Q: The target is a bacterial MmcQ/YjbR family DNA-binding protein, with this sequence: MSKTSKPNTNKPPAAKIAQAAAKKPATKKPATKKPATKKPAGKSALATRKAAVAELRAFGLRFPGAHTKSPWPGHLDLAVRDKTFAYLPTDDRPFSVSCKLPESCGAALMLPFVVPTAYGLGKSGWVSATLEDGAEIPIAMFKEWIEESYRAQAPRTLVRQLDAARTG

The starting binder is a nanobody: QVKLQESGGGLVQPGESLTLSCAVSVRDFTSYLMGWYRQAPGKQREMVASINSVGFASYLDSVKGRFTVSRDNTKNTVKLQMNSLKPEDTAIYYCNARTYYGGPFQEYWGQGTQVTVSS

Structure prediction before any mutation:
Amino acid sequence: MSKTSKPNTNKPPAAKIAQAAAKKPATKKPATKKPATKKPAGKSALATRKAAVAELRAFGLRFPGAHTKSPWPGHLDLAVRDKTFAYLPTDDRPFSVSCKLPESCGAALMLPFVVPTAYGLGKSGWVSATLEDGAEIPIAMFKEWIEESYRAQAPRTLVRQLDAARTG
Amino acid sequence: QVKLQESGGGLVQPGESLTLSCAVSVRDFTSYLMGWYRQAPGKQREMVASINSVGFASYLDSVKGRFTVSRDNTKNTVKLQMNSLKPEDTAIYYCNARTYYGGPFQEYWGQGTQVTVSS
């Protein structure tokens, strides 16, 4: 699999950071090797990026009070009471997921594709994962991340609703 | 302003070693996923090695066991030790830095350093 780094960069502050030009050919793509049939969670060699992102978003939207939020152009992330609990990949960027992991951030940082989230978010337990094109997407792990992040960001009343629904 | 400066490229014989270095001018170096990519003439750029903030690394299969990436978070440097070089390792090698601000990310590239392994 040829990994492709996208040269797309957004700068949250007002000033635009100069970006070194990517030397990539124009295609971002392969008609990648075709997928084999596999399960999606943690072993998903067959999950496409779009299908994986839709699955993660749908999973997070089942939590009490969860809704989408578009804090940046082209983003469709997960929030509860307007607090973002998961930043999800966009169509035109390297795959990335960011979540707040107060309990799991140390273990997450043992993965080579995980770094602390920038601009101080890492100090509060936020991590960001990125995957090269064609890499297996660990959907089960990201679902665990999304739930931990939801529990960290949501009001206690909504977390209790989640817990009650699971015991009912 | 983020700047990446590579050094250490050159012309070597097969079987020899080179060490590439990348100096990175940033305040929050530990938020960056650092990487080395290479591009041979007529080929697509490919990731050779990456290393996260705490030192866990990934490698292109064809270089595993021969190349080692490391970083020094106190000096803001990344190194690629390249042992047992082969002619097919000939390429321009680029330092890459990525950081993520929740949804957005920022990516920077160095200008590249040439590695040539004579046949």

Where do they meet?

A: The nanobody's CDR loops and some framework cover target strands and loops beside a helix containing L109 and M110. Numbering runs sequentially along each chain, not by an antibody scheme. All structures and binding outcomes here are predictions, with no measured affinities behind them. Each mutant is compared with the parent sequence, meaning the best nanobody so far.

Q: Y101 in CDR3 rests against target Y119. Does Y101D bind more poorly than the parent sequence?

A: Yes, far more poorly in the prediction. Aspartate finds no lasting partner, the binder moves, and its P104 and F105 lose target W72 and R93, respectively. A short, charged side chain probably cannot replace the nonpolar contact.

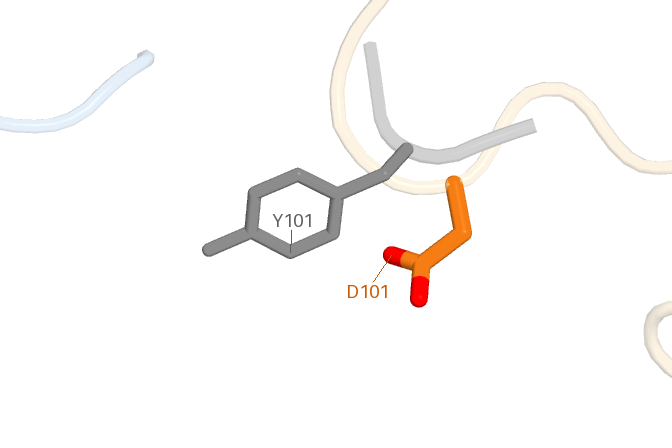
Y101D with the old binder overlaid on the new pose, the old side chain gray and the new orange; target residues, blue in these close-ups, are too distant to appear. Only one of the repeated predictions is pictured each time, with dashes for its possible hydrogen bonds; only those that persist from model to model count as bonds in the text.

Q: F105 in CDR3 lies against target R93 and P94. Does F105E affect binding?

A: It seems to: predicted binding weakens sharply, and no reliable pose emerges. Glutamate could in principle pair with arginine, but a flat ring covering the proline and the arginine's stalk probably matters more.

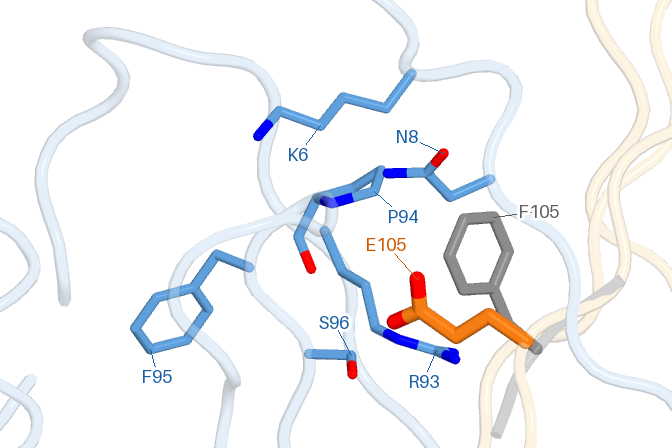
F105E overlaid on the parent pose, near target R93 and P94.

Q: N52 in CDR2 hydrogen-bonds to the target backbone at L109, L111 and V114 and touches P112. Y100 in CDR3 meets target S128 and shares a backbone hydrogen bond with A118. Does N52Y with Y100E sacrifice binding strength?

A: Yes, a great deal of predicted strength, leaving the placement uncertain. Tyrosine is unlikely to reproduce the compact amide's bonds, and glutamate may bury a charge. Either could be responsible.

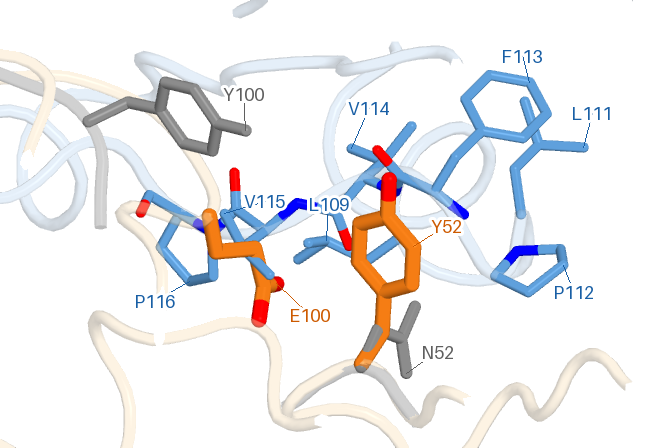
N52Y and Y100E overlaid on the parent pose, with target L109 and L111 through P116.

Q: Q106 in CDR3 grazes target Y119. Is the interaction likely to be reinforced by Q106F?

A: Yes, it is predicted to be reinforced, and this mutant becomes the parent sequence. The binder repositions, but phenylalanine only brushes target A18, so its contacts do not explain the gain.

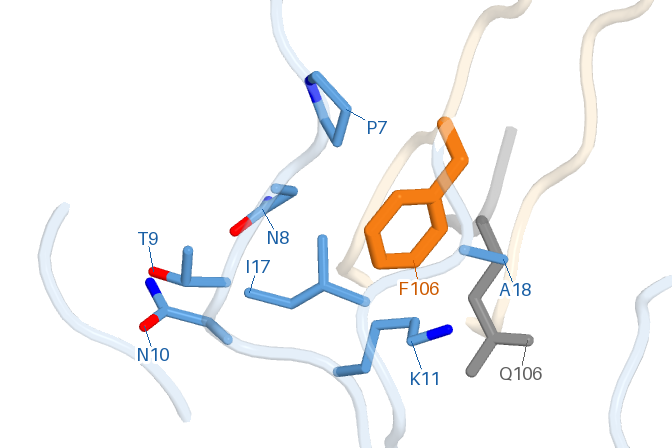
Q106F near target P7 through K11, I17 and A18.

Q: V54 in CDR2 touches target L109. Y100 now lies against target S96, S128 and T130, hydrogen-bonding to T130 and the A118 backbone. How would affinity compare with V54L and Y100L together?

A: Predicted affinity is much higher, and both mutations carry forward. L54 still meets target L109. L100 gives up T130 but keeps its other partners, and in the adjusted pose binder G102 gains a backbone hydrogen bond to target S98. The longer L54 may fit the helix better, or the smaller L100 may let CDR3 settle; their effects cannot be separated.

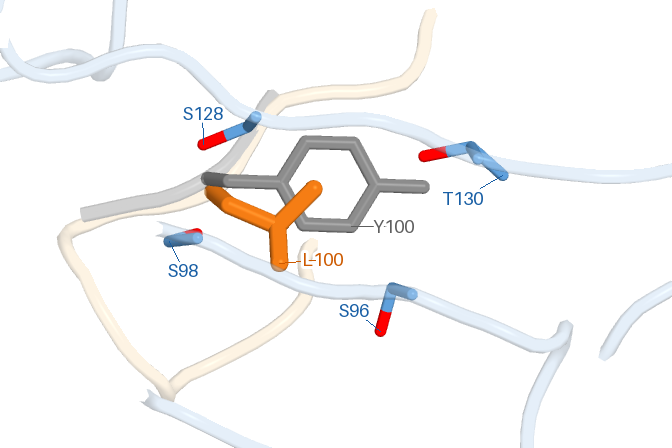
Y100L with the old binder overlaid on the new pose, beside target S96, S98, S128 and T130.

Q: Y101 now touches target A118 and Y119, while F106 has no consistent partner. Does Y101R with F106Q reduce binding?

A: Yes, predicted binding falls steeply, with no dependable pose. This adds charge at a nonpolar contact and reverses an earlier favorable mutation, and both may contribute.

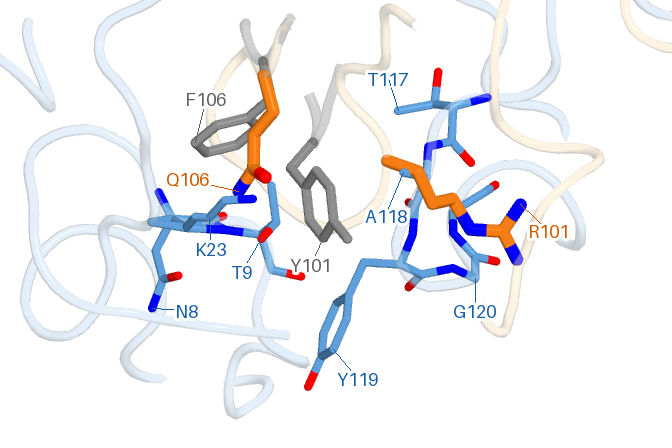
Y101R and F106Q overlaid on the parent pose, with target N8, T9 and T117 through L121.

Q: S53 in CDR2 sits at the fringe of target L109, V114, V115 and P116. Is S53N a poorer binder?

A: Yes, it is predicted to be much poorer, and its position on the target is unresolved. A larger polar group may not fit beside these nonpolar residues.

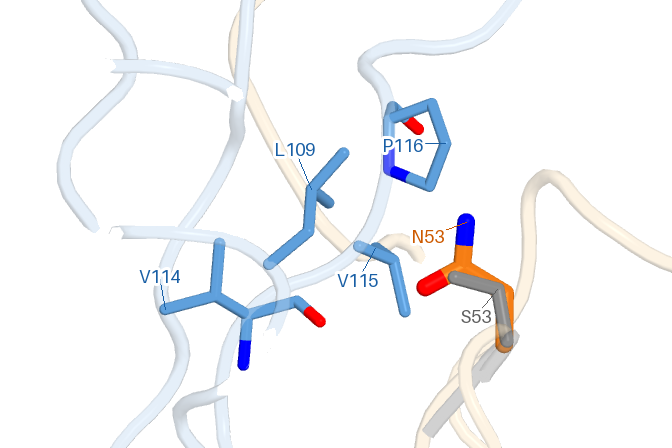
S53N overlaid on the parent pose, near target L109 and V114 through P116.

Q: D28 in CDR1 skims target A118, Y119 and G120. Does D28P, together with S53D at that CDR2 position, affect binding?

A: It seems to: modelled binding drops heavily, without a convincing pose. Proline could distort CDR1, while aspartate brings bulk and charge to a nonpolar patch. Neither is isolated.

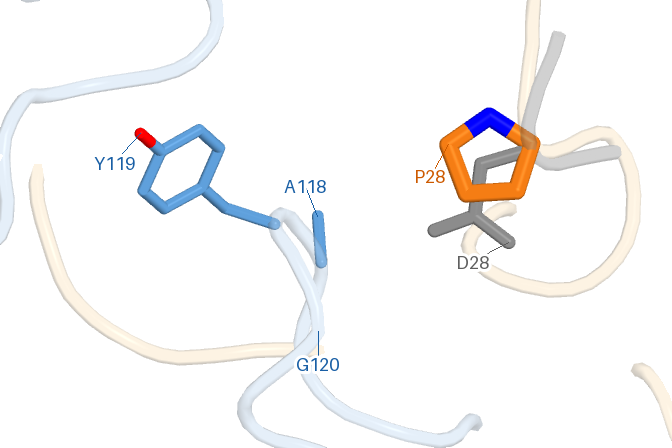
D28P overlaid on the parent pose, near target A118, Y119 and G120.

Q: F56 in CDR2 covers target M110 and P112. R98 in CDR3 touches target P94 and forms a salt bridge with E132. Does F56D with R98K sacrifice strength?

A: Yes, the predicted loss is large, and no trustworthy complex forms. Aspartate is a poor match for methionine and proline. Lysine keeps the charge but has less reach, so either mutation could matter.

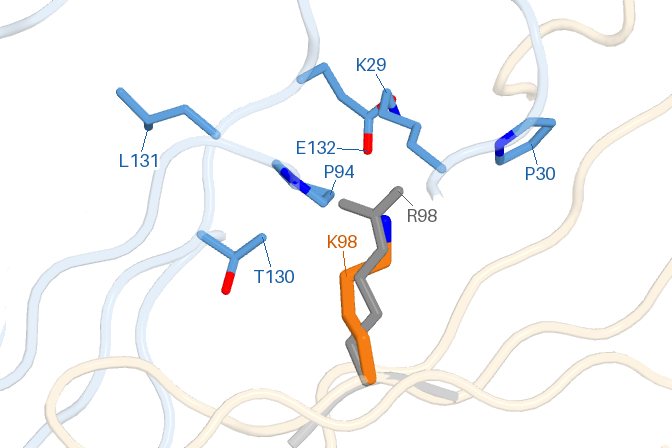
R98K overlaid on the parent pose, near target P94 and T130 through E132.

Q: Is R98F alone, at that same contact with target P94 and E132, likely to reinforce the interaction?

A: No, it is predicted to undermine it severely, with no settled pose. A ring might cover the proline but cannot form the salt bridge.

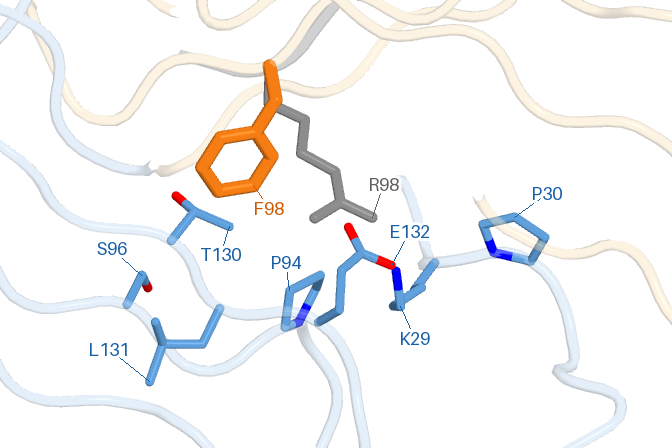
R98F overlaid on the parent pose, near target P94, S96 and E132.

Q: Imagine R98E replacing that arginine instead. How would affinity compare?

A: It is expected to be far lower, again without a reliable placement. Glutamate would face the like charge of target E132. Together with R98F, this suggests the salt bridge is an anchor.

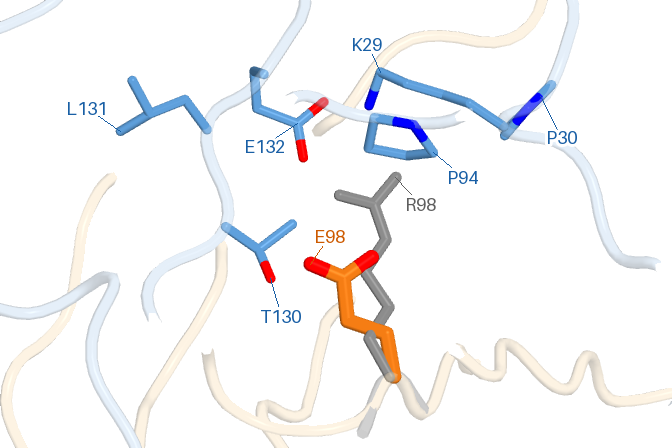
R98E overlaid on the parent pose, near target P94 and E132.

Q: Does Y101V, at the contact with target A118 and Y119, reduce binding?

A: No, predicted binding holds, though the parent sequence stays unchanged. The binder shifts, and valine keeps only Y119. Given the aspartate result, nonpolar contact seems to matter more here than an aromatic ring.

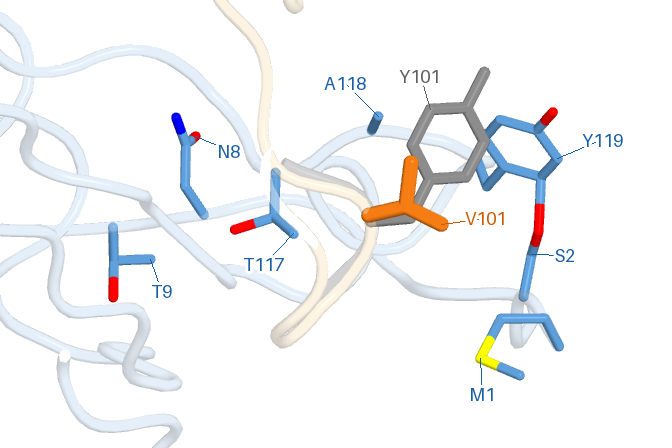
Y101V near target T117, A118 and Y119.

Q: Take those two positions together, one pairing with target E132 and the other touching A118 and Y119. Does R98G with Y101F bind more poorly?

A: Yes, far more poorly by prediction, and no clear pose results. The missing salt bridge is the likelier cause, since position 101 tolerates valine, but Y101F is not tested alone.

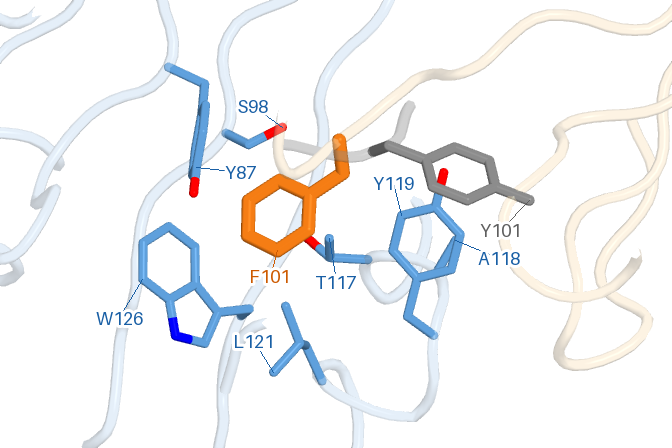
Y101F near target Y87, S98, A118 and Y119.

Q: Y32 in CDR1 makes only glancing contact with target V115. Does Y32M affect binding?

A: It seems to: computed binding weakens greatly. Methionine still grazes V115, but the binder moves, its L100 losing target S96 and its F105 losing R93. The tyrosine may support the binder's own loops.

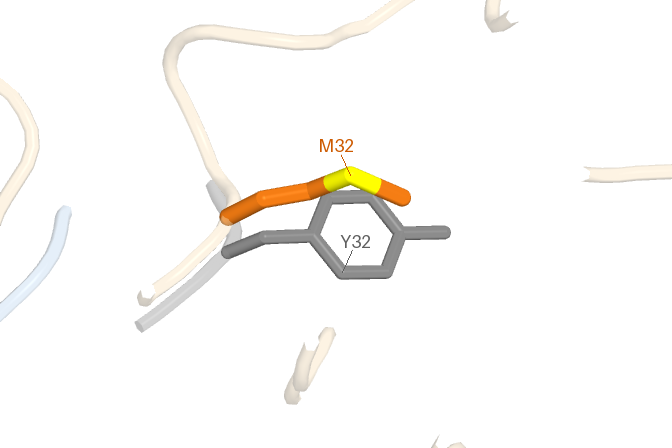
Y32M, with no target residue near enough to draw.

Q: L33 in CDR1 sits against target F113 and V115. Does L33I sacrifice strength?

A: Yes, predicted strength declines, though less drastically. Isoleucine keeps both partners. As the binder adjusts, its D28 gains a hydrogen bond to the target Y119 backbone, while its R98 loses target P94. Branching nearer the backbone may spoil the fit.

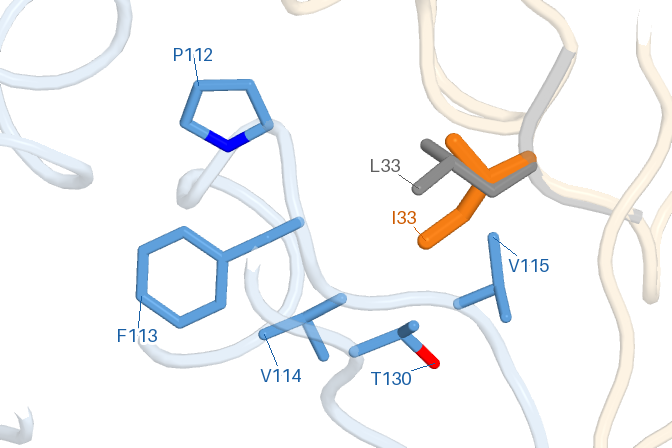
L33I with the old binder overlaid on the new pose, beside target F113 and V115.

Q: Y108 in CDR3 lightly brushes target T9. Is Y108L likely to reinforce the interaction?

A: No, it is predicted to undermine it. The binder reorients and leucine has no stable partner. So faint a lost contact explains little.

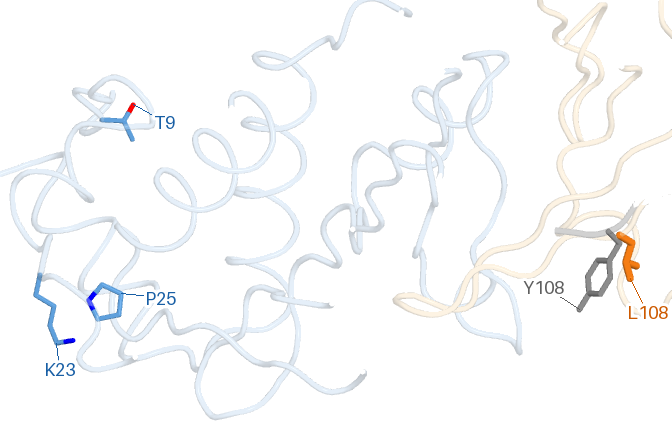
Y108L near target T9, K23 and P25.

Q: L100 meets target S96 and S128 and bonds to the A118 backbone. How would affinity compare with L100Y plus Y108F, at the position near target T9?

A: Predicted affinity is much lower. Y100 keeps those contacts in an altered pose, and F108 has no regular partner. This fits a preference for leucine at 100, but losing the Y108 hydroxyl could also contribute.

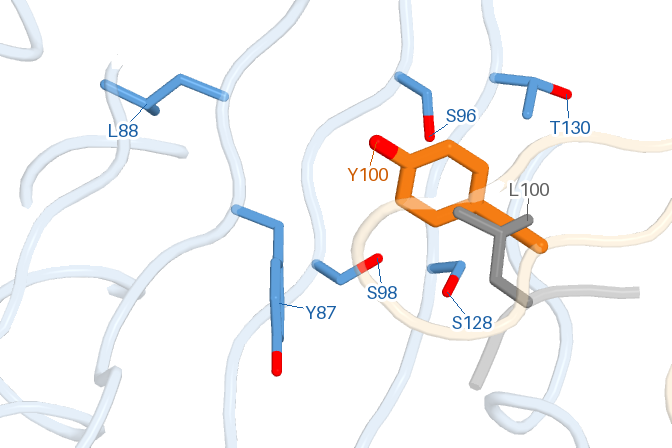
L100Y near target Y87, S96, S98, S128 and T130.

Q: Which design comes out best?

A: The one carrying V54L, Y100L and Q106F, which has a confidently modelled interface and is predicted to bind far better than the start: QVKLQESGGGLVQPGESLTLSCAVSVRDFTSYLMGWYRQAPGKQREMVASINSLGFASYLDSVKGRFTVSRDNTKNTVKLQMNSLKPEDTAIYYCNARTLYGGPFFEYWGQGTQVTVSS

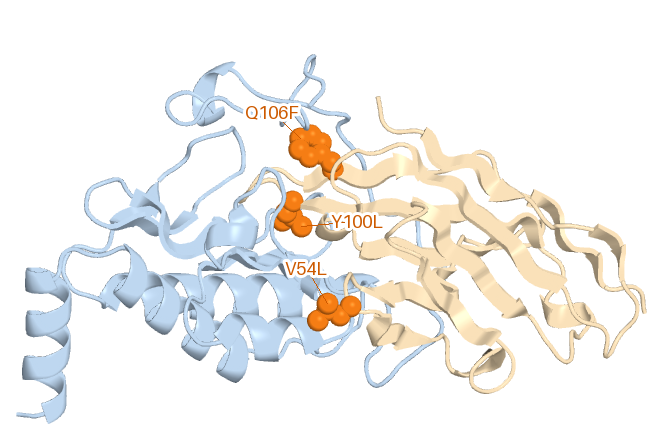
The final complex, with the target pale blue, the binder pale orange and the changed side chains as orange spheres.

Q: What does this target want from a binder?

A: The predictions favor arginine at 98 to pair with target E132, which framework Y37 also hydrogen-bonds, and phenylalanine at 105 over target R93 and P94. They favor leucine at 33 against target F113 and V115, a small serine at 53, and an uncharged contact with target Y119 from tyrosine or valine at 101.

Leucines at 54 and 100, facing the target's L109 helix and its strands, are favored as a pair. N52 bonds to the target backbone and F56 covers target M110 and P112; both look worth keeping, though neither is changed alone. Y32, F106 and Y108 are preferred despite little direct contact.

The predictions argue against removing the positive charge at 98, placing acids at 101 or 105, enlarging 53, or assuming that a residue is free to change because it hardly meets the target.